# A nanobody against a Rhodobacterales acetolactate synthase

The target is a protein from Rhodobacterales identified as acetolactate synthase, and its sequence here may cover only one domain. The site is a stretch of β-sheet with adjoining loops and helical segments, where aromatic side chains lie among charged ones. The binder is a nanobody (VHH). All structures and effects on binding described here come from computational prediction, not from experiments.

Target sequence: MTAPDLSAQETAAVALPSGLVVNYLDRIDESPTWRYRYIAPALDEDAVDFAAVAEDMEVLCATHALPQLQHDGRSPERIIVSLMSEKLDFGVMSPEVRQFFESYRVEDNLCIWEVF

Starting nanobody: EVQLQASGGGLVQAGGSLRLSCAASGRTSGFASSAWFRQAPGKEREFVTAISLINGSTSYTDSVKGRFTISRDNAKNTVYLEMNSLKPEDTAVYYCATWFSRGLPYYDFYGENVYWGQGTQVTVSS

Residues are numbered sequentially along each chain, not by an antibody scheme. Of the nanobody's three binding loops, CDR3 supplies most of the starting interface. It pairs backbone to backbone with the target strand at Phe101 and forms salt bridges with target Arg35 and Glu102. CDR1 reaches target Asp44 and Phe50, while CDR2 meets target Phe116.

Each candidate is made from the template, meaning the best design so far, and is compared with it.

## CDR3 at the margins of the site

The first candidate carries G103N, at a CDR3 glycine that only grazes target Glu102, Glu114 and Phe116. It ranks higher than the starting design and becomes the template. Asn103 forms hydrogen bonds to the backbone of target Ser103 and Glu114 and rests against Ser103. The likely benefit is that an amide side chain can reach backbone groups that glycine leaves unengaged.

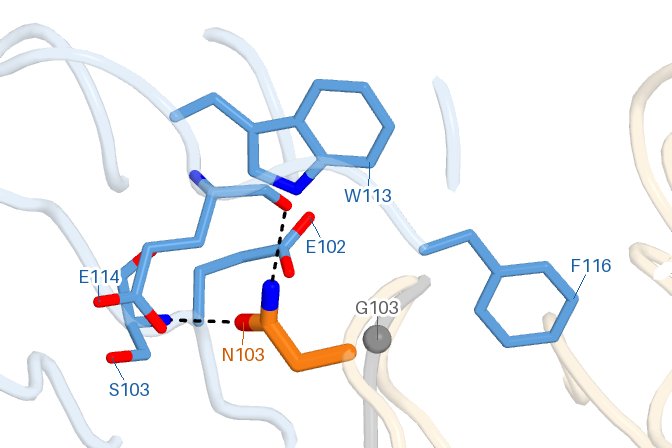
G103N near target Glu102, Ser103, Glu114 and Phe116, with the old side chain in gray, the new one in orange and target residues in blue. The close-ups each come from a single predicted structure, whose polar contacts are dashed; a bond that most other predictions lack is treated as absent in the text.

G111L replaces another CDR3 glycine, whose backbone makes a hydrogen bond to target Gln99. Predicted affinity is essentially unchanged, and the template keeps Gly111. The leucine lies against target Arg35 and Phe90, and binder Ser52 gains contact with target Phe116, but the bond to Gln99 is gone. The added packing and the lost hydrogen bond may roughly cancel.

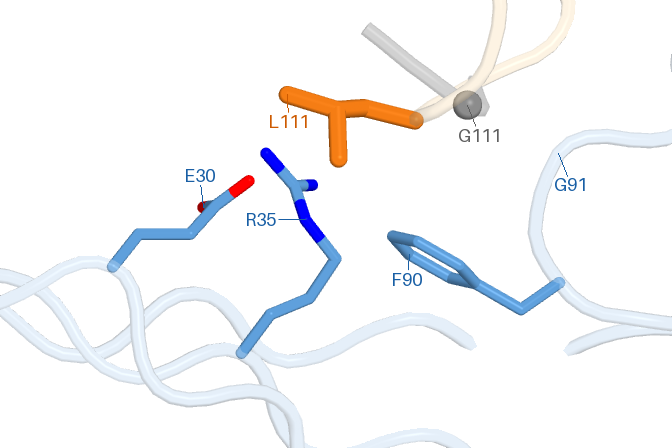
G111L beside target Arg35, Phe90 and Gly91.

## Loop positions set back from the target

S33R changes a CDR1 serine that has only glancing contact with target Phe116. Predicted affinity falls sharply, so the substitution is dropped. The nanobody can no longer be placed reliably on the target, which leaves no new contacts to interpret. One possibility is that a long, charged side chain has no room here.

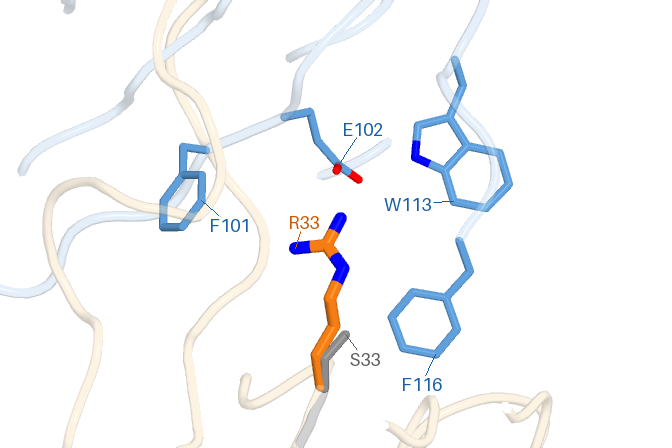
S33R laid onto the template's pose, with target Phe101, Glu102, Trp113 and Phe116.

F31T+P105N alters a CDR1 phenylalanine and a CDR3 proline, neither in consistent contact with the target. The pair ranks better and is carried forward. Thr31 and Asn105 make no lasting contact either, but the interface shifts elsewhere. Binder Arg27 gains a hydrogen bond to the backbone of target Glu45, and binder Tyr115 gains one to the backbone of target Val97. Meanwhile, binder Ser29, Ala50 and Phe100 lose their respective contacts with target Arg98, Phe116 and Gln99. These exchanges do not clearly explain the gain. The loops may settle differently, and neither substitution can be credited alone.

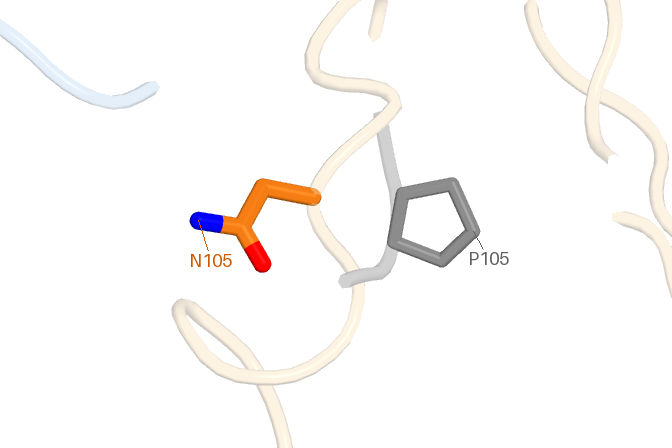
P105N, with no target residue near enough to be drawn.

Next comes S33N, at a serine that has no persistent target contact in the current template. This candidate ranks far lower and is set aside. Its binding geometry is uncertain, and direct contacts offer no explanation. Since both arginine and the much smaller, neutral asparagine fare badly, Ser33 may occupy a tight space that helps shape the nanobody's own loops.

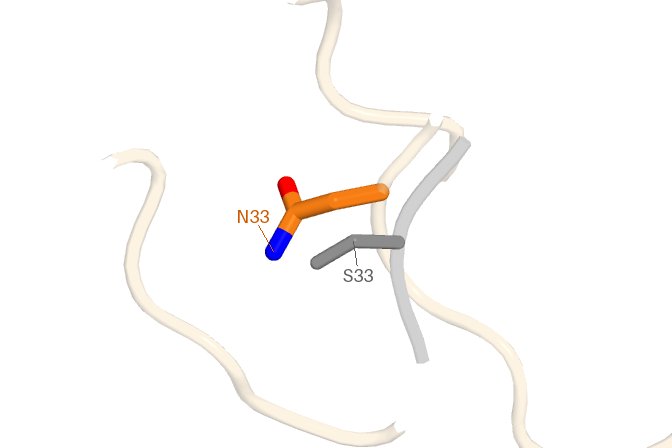
S33N in CDR1, with no target residue within drawing range.

## The central strand and its neighbors

S101G+R102N changes adjacent CDR3 residues. Binder Ser101 sits against target Phe101 and forms hydrogen bonds to that residue's backbone and to target Glu102. Binder Arg102 lies against target Phe50 and Trp113, and engages Glu102 through a salt bridge and a backbone hydrogen bond. The combination is predicted to destabilize the complex greatly and is not kept. No dependable bound arrangement emerges. Removing both the hydroxyl and the positive charge probably deprives target Glu102 of its partners, and asparagine is likely too short to cover the nearby rings. The share of each substitution is unknown.

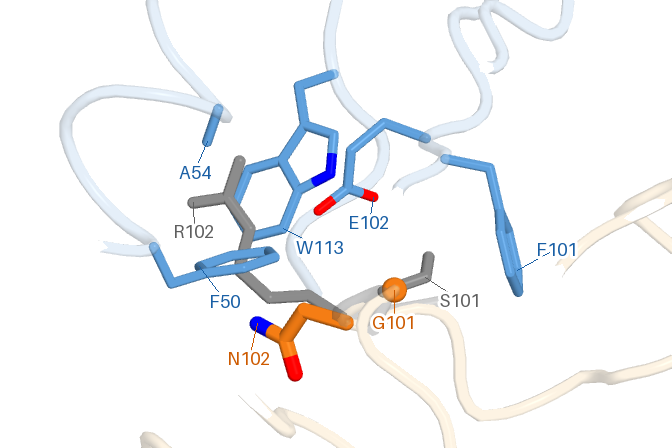
S101G+R102N superimposed on the template's pose, with target Phe50, Phe101, Glu102 and Trp113.

F100Y adds a hydroxyl to a CDR3 ring that rests on target Arg98 and Phe100, at the position whose backbone pairs with target Phe101. Predicted affinity rises, and Tyr100 enters the template. It preserves those contacts, adds a hydrogen bond to target Arg98 and also touches target Gln99. Tyrosine probably suits this mixed patch because it offers a ring to the target's phenylalanine and a polar tip to its arginine.

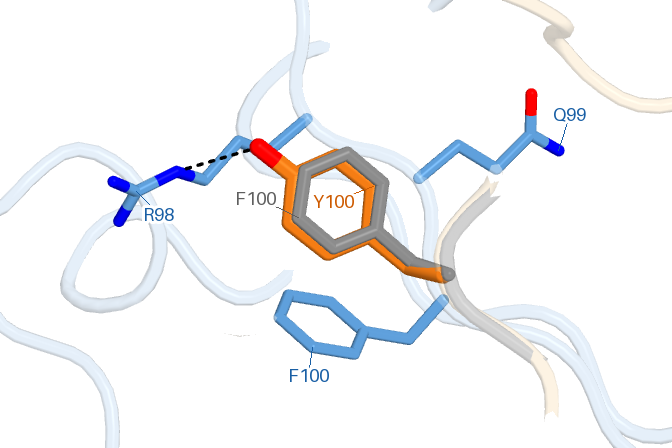
F100Y alongside target Arg98, Gln99 and Phe100.

A32S+Y100D replaces that tyrosine, together with the CDR1 alanine that touches target Phe50. Predicted affinity is much lower, and the template stays as it is. The modelled complex is too uncertain to show new contacts. Aspartate could in principle pair with target Arg98, but it cannot supply the broad surface of a ring, and serine brings a polar group to a nonpolar contact. Either change could contribute to the loss.

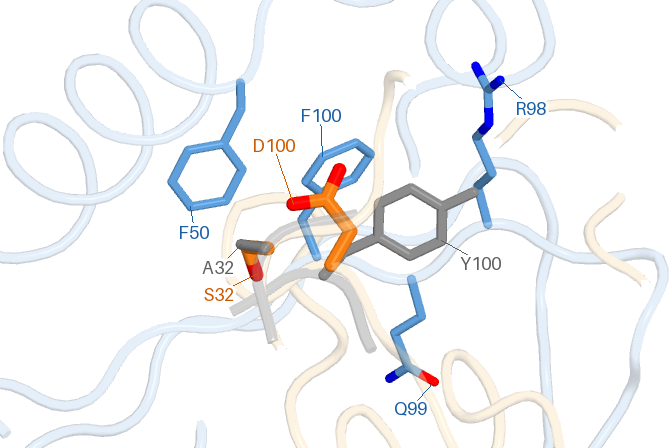
A32S+Y100D laid onto the template's pose, with target Phe50, Arg98, Gln99 and Phe100.

## The strand and the loops that flank it

S101T+V114I+Y115F makes three conservative changes in CDR3. Binder Ser101 bonds to target Phe101 and Glu102, while binder Val114 just brushes target Met93. Binder Tyr115 leans on target Pro95 and forms hydrogen bonds to the backbone of target Val97 and Gln99. The candidate ranks far worse and is discarded. Its placement on the target is unresolved. Phenylalanine lacks the hydroxyl for those backbone bonds, and threonine's extra methyl may crowd the strand, but none of the three effects is isolated.

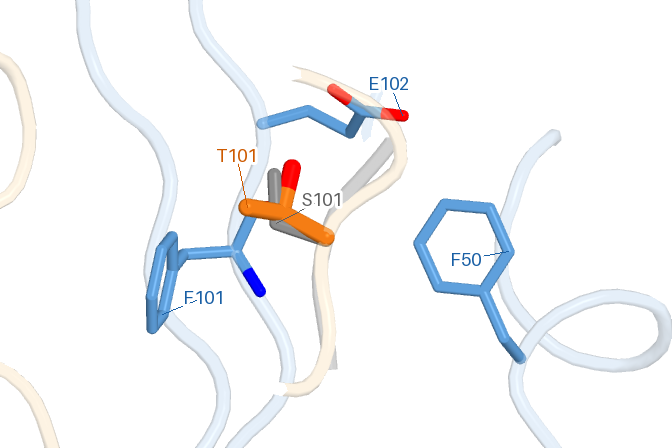
S101T with target Phe50, Phe101 and Glu102.

R27H+Y115M pairs another change at Tyr115 with one in CDR1. Binder Arg27 forms a salt bridge with target Asp44 and bonds to its backbone, while also lying against the like-charged target Arg98. Predicted affinity falls, and neither substitution is retained. His27 only skims target Asp44, Asp46 and Arg98, and Met115 scarcely reaches target Ser94 and Pro95. The polar contacts lost at both positions probably outweigh any relief of repulsion between the arginines.

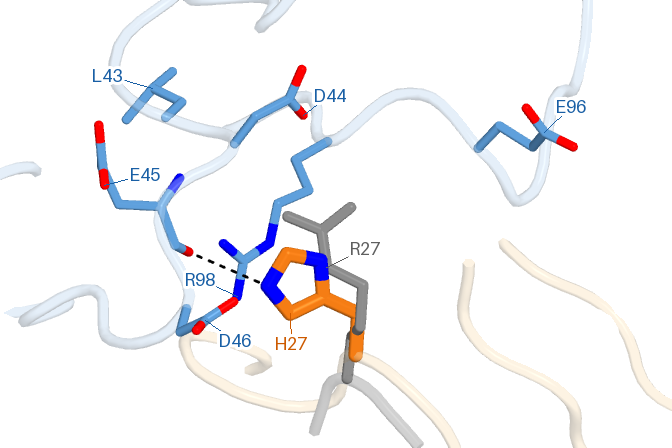
R27H among target Asp44, Glu45, Asp46 and Arg98.

Y100F+S101Y+E112V changes three binder residues around target Phe101. Tyr100 bonds to target Arg98, and Ser101 to target Glu102. Glu112 forms a salt bridge with target Arg35, bonds to target Ser82 and Gln99, and lies against the phenylalanine. Together, the substitutions are predicted to destabilize the complex severely, so the template is unchanged. No trustworthy pose is found. Phenylalanine at position 100 supports a complex in earlier templates, which casts more suspicion on the bulky ring at 101 and the loss of the carboxylate at 112.

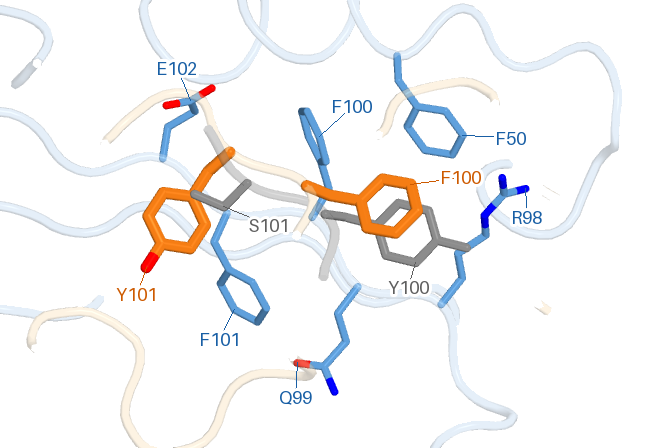
Y100F+S101Y with target Phe50 and the stretch from Arg98 to Glu102.

W99F+Y110F+V114I also lies within CDR3. Binder Trp99 contacts target Phe101, the backbone of binder Tyr110 bonds to target Arg35, and binder Val114 lightly touches target Met93. This candidate ranks higher, and all three substitutions pass into the template. Phe99 maintains the contact with target Phe101. Phe110 only grazes target Arg35 and Phe90, as Ile114 does target Met93 and Phe101.

Elsewhere, binder Asp108 now fits against target Ile80 and Ser103 and forms a hydrogen bond to the serine, while binder Arg27 loses its packing against target Asp44 and Arg98. The smaller aromatic side chains may let CDR3 seat more favorably, although the gain cannot be assigned to any one substitution.

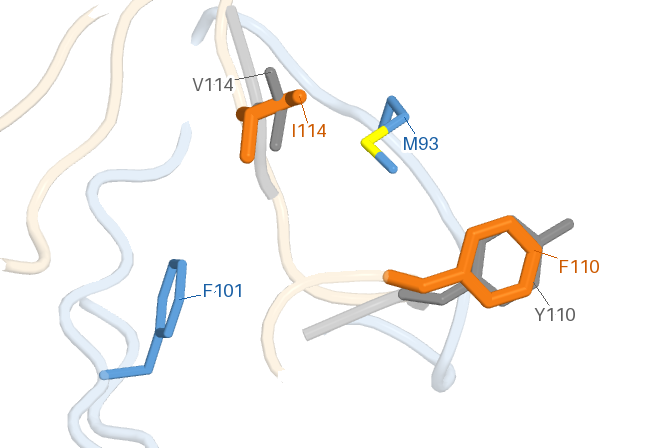
Y110F+V114I with target Met93 and Phe101.

N113F replaces a CDR3 asparagine nestled among target Leu88, Met93, Ser94 and Gln99. Its side chain bonds to the backbone of target Ser94 and Val97, and its own backbone bonds to Gln99. Predicted affinity is far lower, so Asn113 stays. The variant has no well-defined position on the target. Despite the hydrophobic neighbors, this pocket appears to need a compact polar group, since a phenyl ring takes more space and cannot replace the amide's hydrogen bonds.

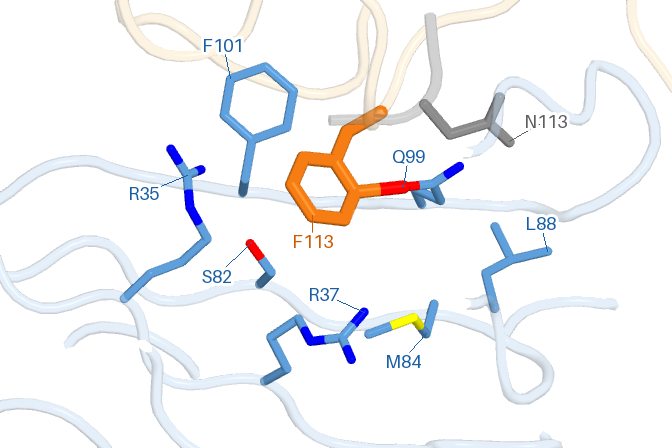
N113F surrounded by target Arg35, Met84, Leu88, Gln99 and Phe101.

## CDR1 and the central strand

S33N is now made in the current template, where the serine still has no regular contact with the target. It ranks much worse and is not adopted. The prediction again fails to settle on a complex, and contacts do not account for this. The preference for serine persists through the intervening CDR3 changes, which is consistent with a structural role within the nanobody.

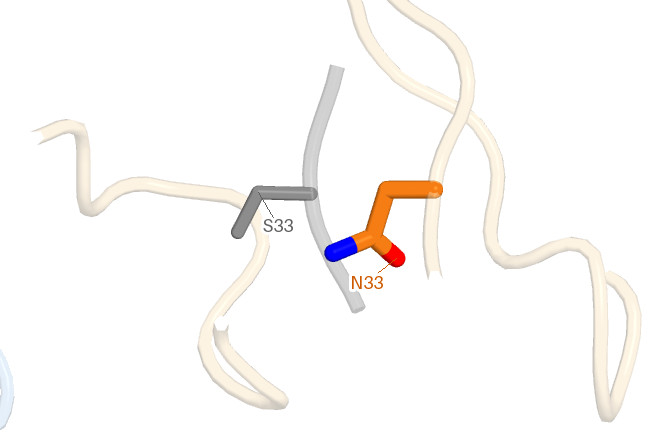
S33N, with no target residue close enough to appear.

Y100E changes only the CDR3 tyrosine that covers target Arg98, Gln99 and Phe100, bonds to Arg98 and pairs with the backbone of target Phe101. Predicted affinity falls steeply, and the template keeps Tyr100. No reliable complex remains to inspect. With phenylalanine tolerated, tyrosine preferred and both candidates with an acid here far worse, the ring seems to matter more than a possible salt bridge to Arg98.

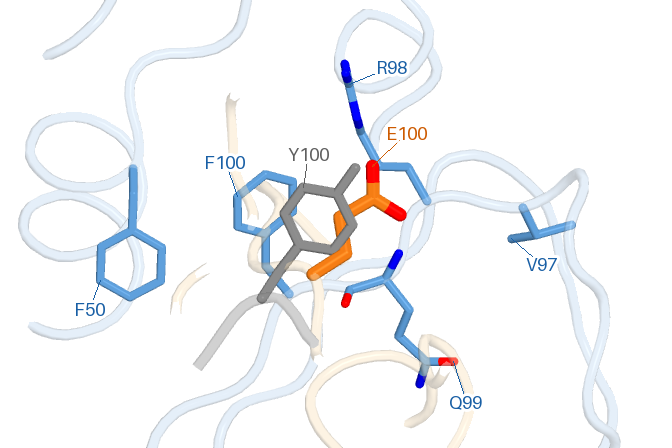
Y100E superimposed on the template's pose, with target Phe50, Arg98, Gln99 and Phe100.

## The whole interface

The best design overall carries F31T+W99F+F100Y+G103N+P105N+Y110F+V114I. It ranks far higher than the starting nanobody, and its interface is predicted with confidence.

Final nanobody: EVQLQASGGGLVQAGGSLRLSCAASGRTSGTASSAWFRQAPGKEREFVTAISLINGSTSYTDSVKGRFTISRDNAKNTVYLEMNSLKPEDTAVYYCATFYSRNLNYYDFFGENIYWGQGTQVTVSS

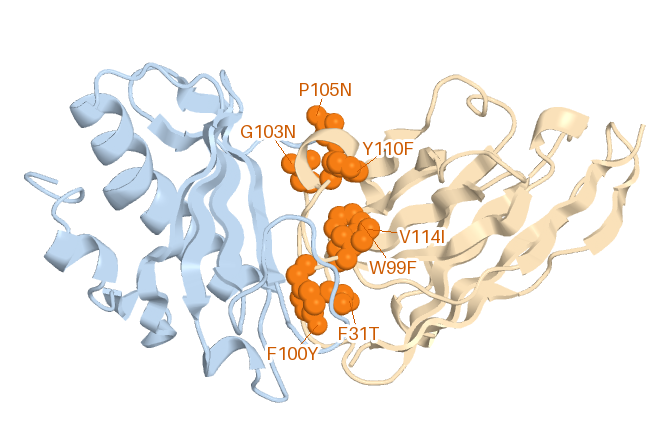
The final complex, with the target in pale blue, the binder in pale orange and the side chains that differ from the start as orange spheres.

The predictions favor a CDR3 that pairs with the target strand at Phe101 and matches the aromatic and charged groups around it. Binder position 100 calls for a ring, preferably tyrosine, whose hydroxyl can reach target Arg98. Position 113 suits asparagine, which bonds to the backbone of the neighboring target loop. Asparagine is also favored over glycine at binder position 103, although in the final model it rests on target Phe116 without its initial hydrogen bonds.

Other preferences rest on contacts and combined substitutions, so they are less certain. They point to a small hydroxyl side chain at binder position 101 and arginine at 102 for target Glu102, glutamate at 112 for target Arg35, tyrosine at 115 for the target backbone at Val97 and Gln99, and arginine at 27 for target Asp44. Phenylalanine appears sufficient at binder position 99, and there is room for change at the lightly engaged positions 31, 105, 110, 111 and 114.

The predictions argue against enlarging binder Ser33, exchanging the ring at 100 for an acid, putting a bulky hydrophobe at 113, or stripping the polar groups that meet the target's charges and exposed backbone.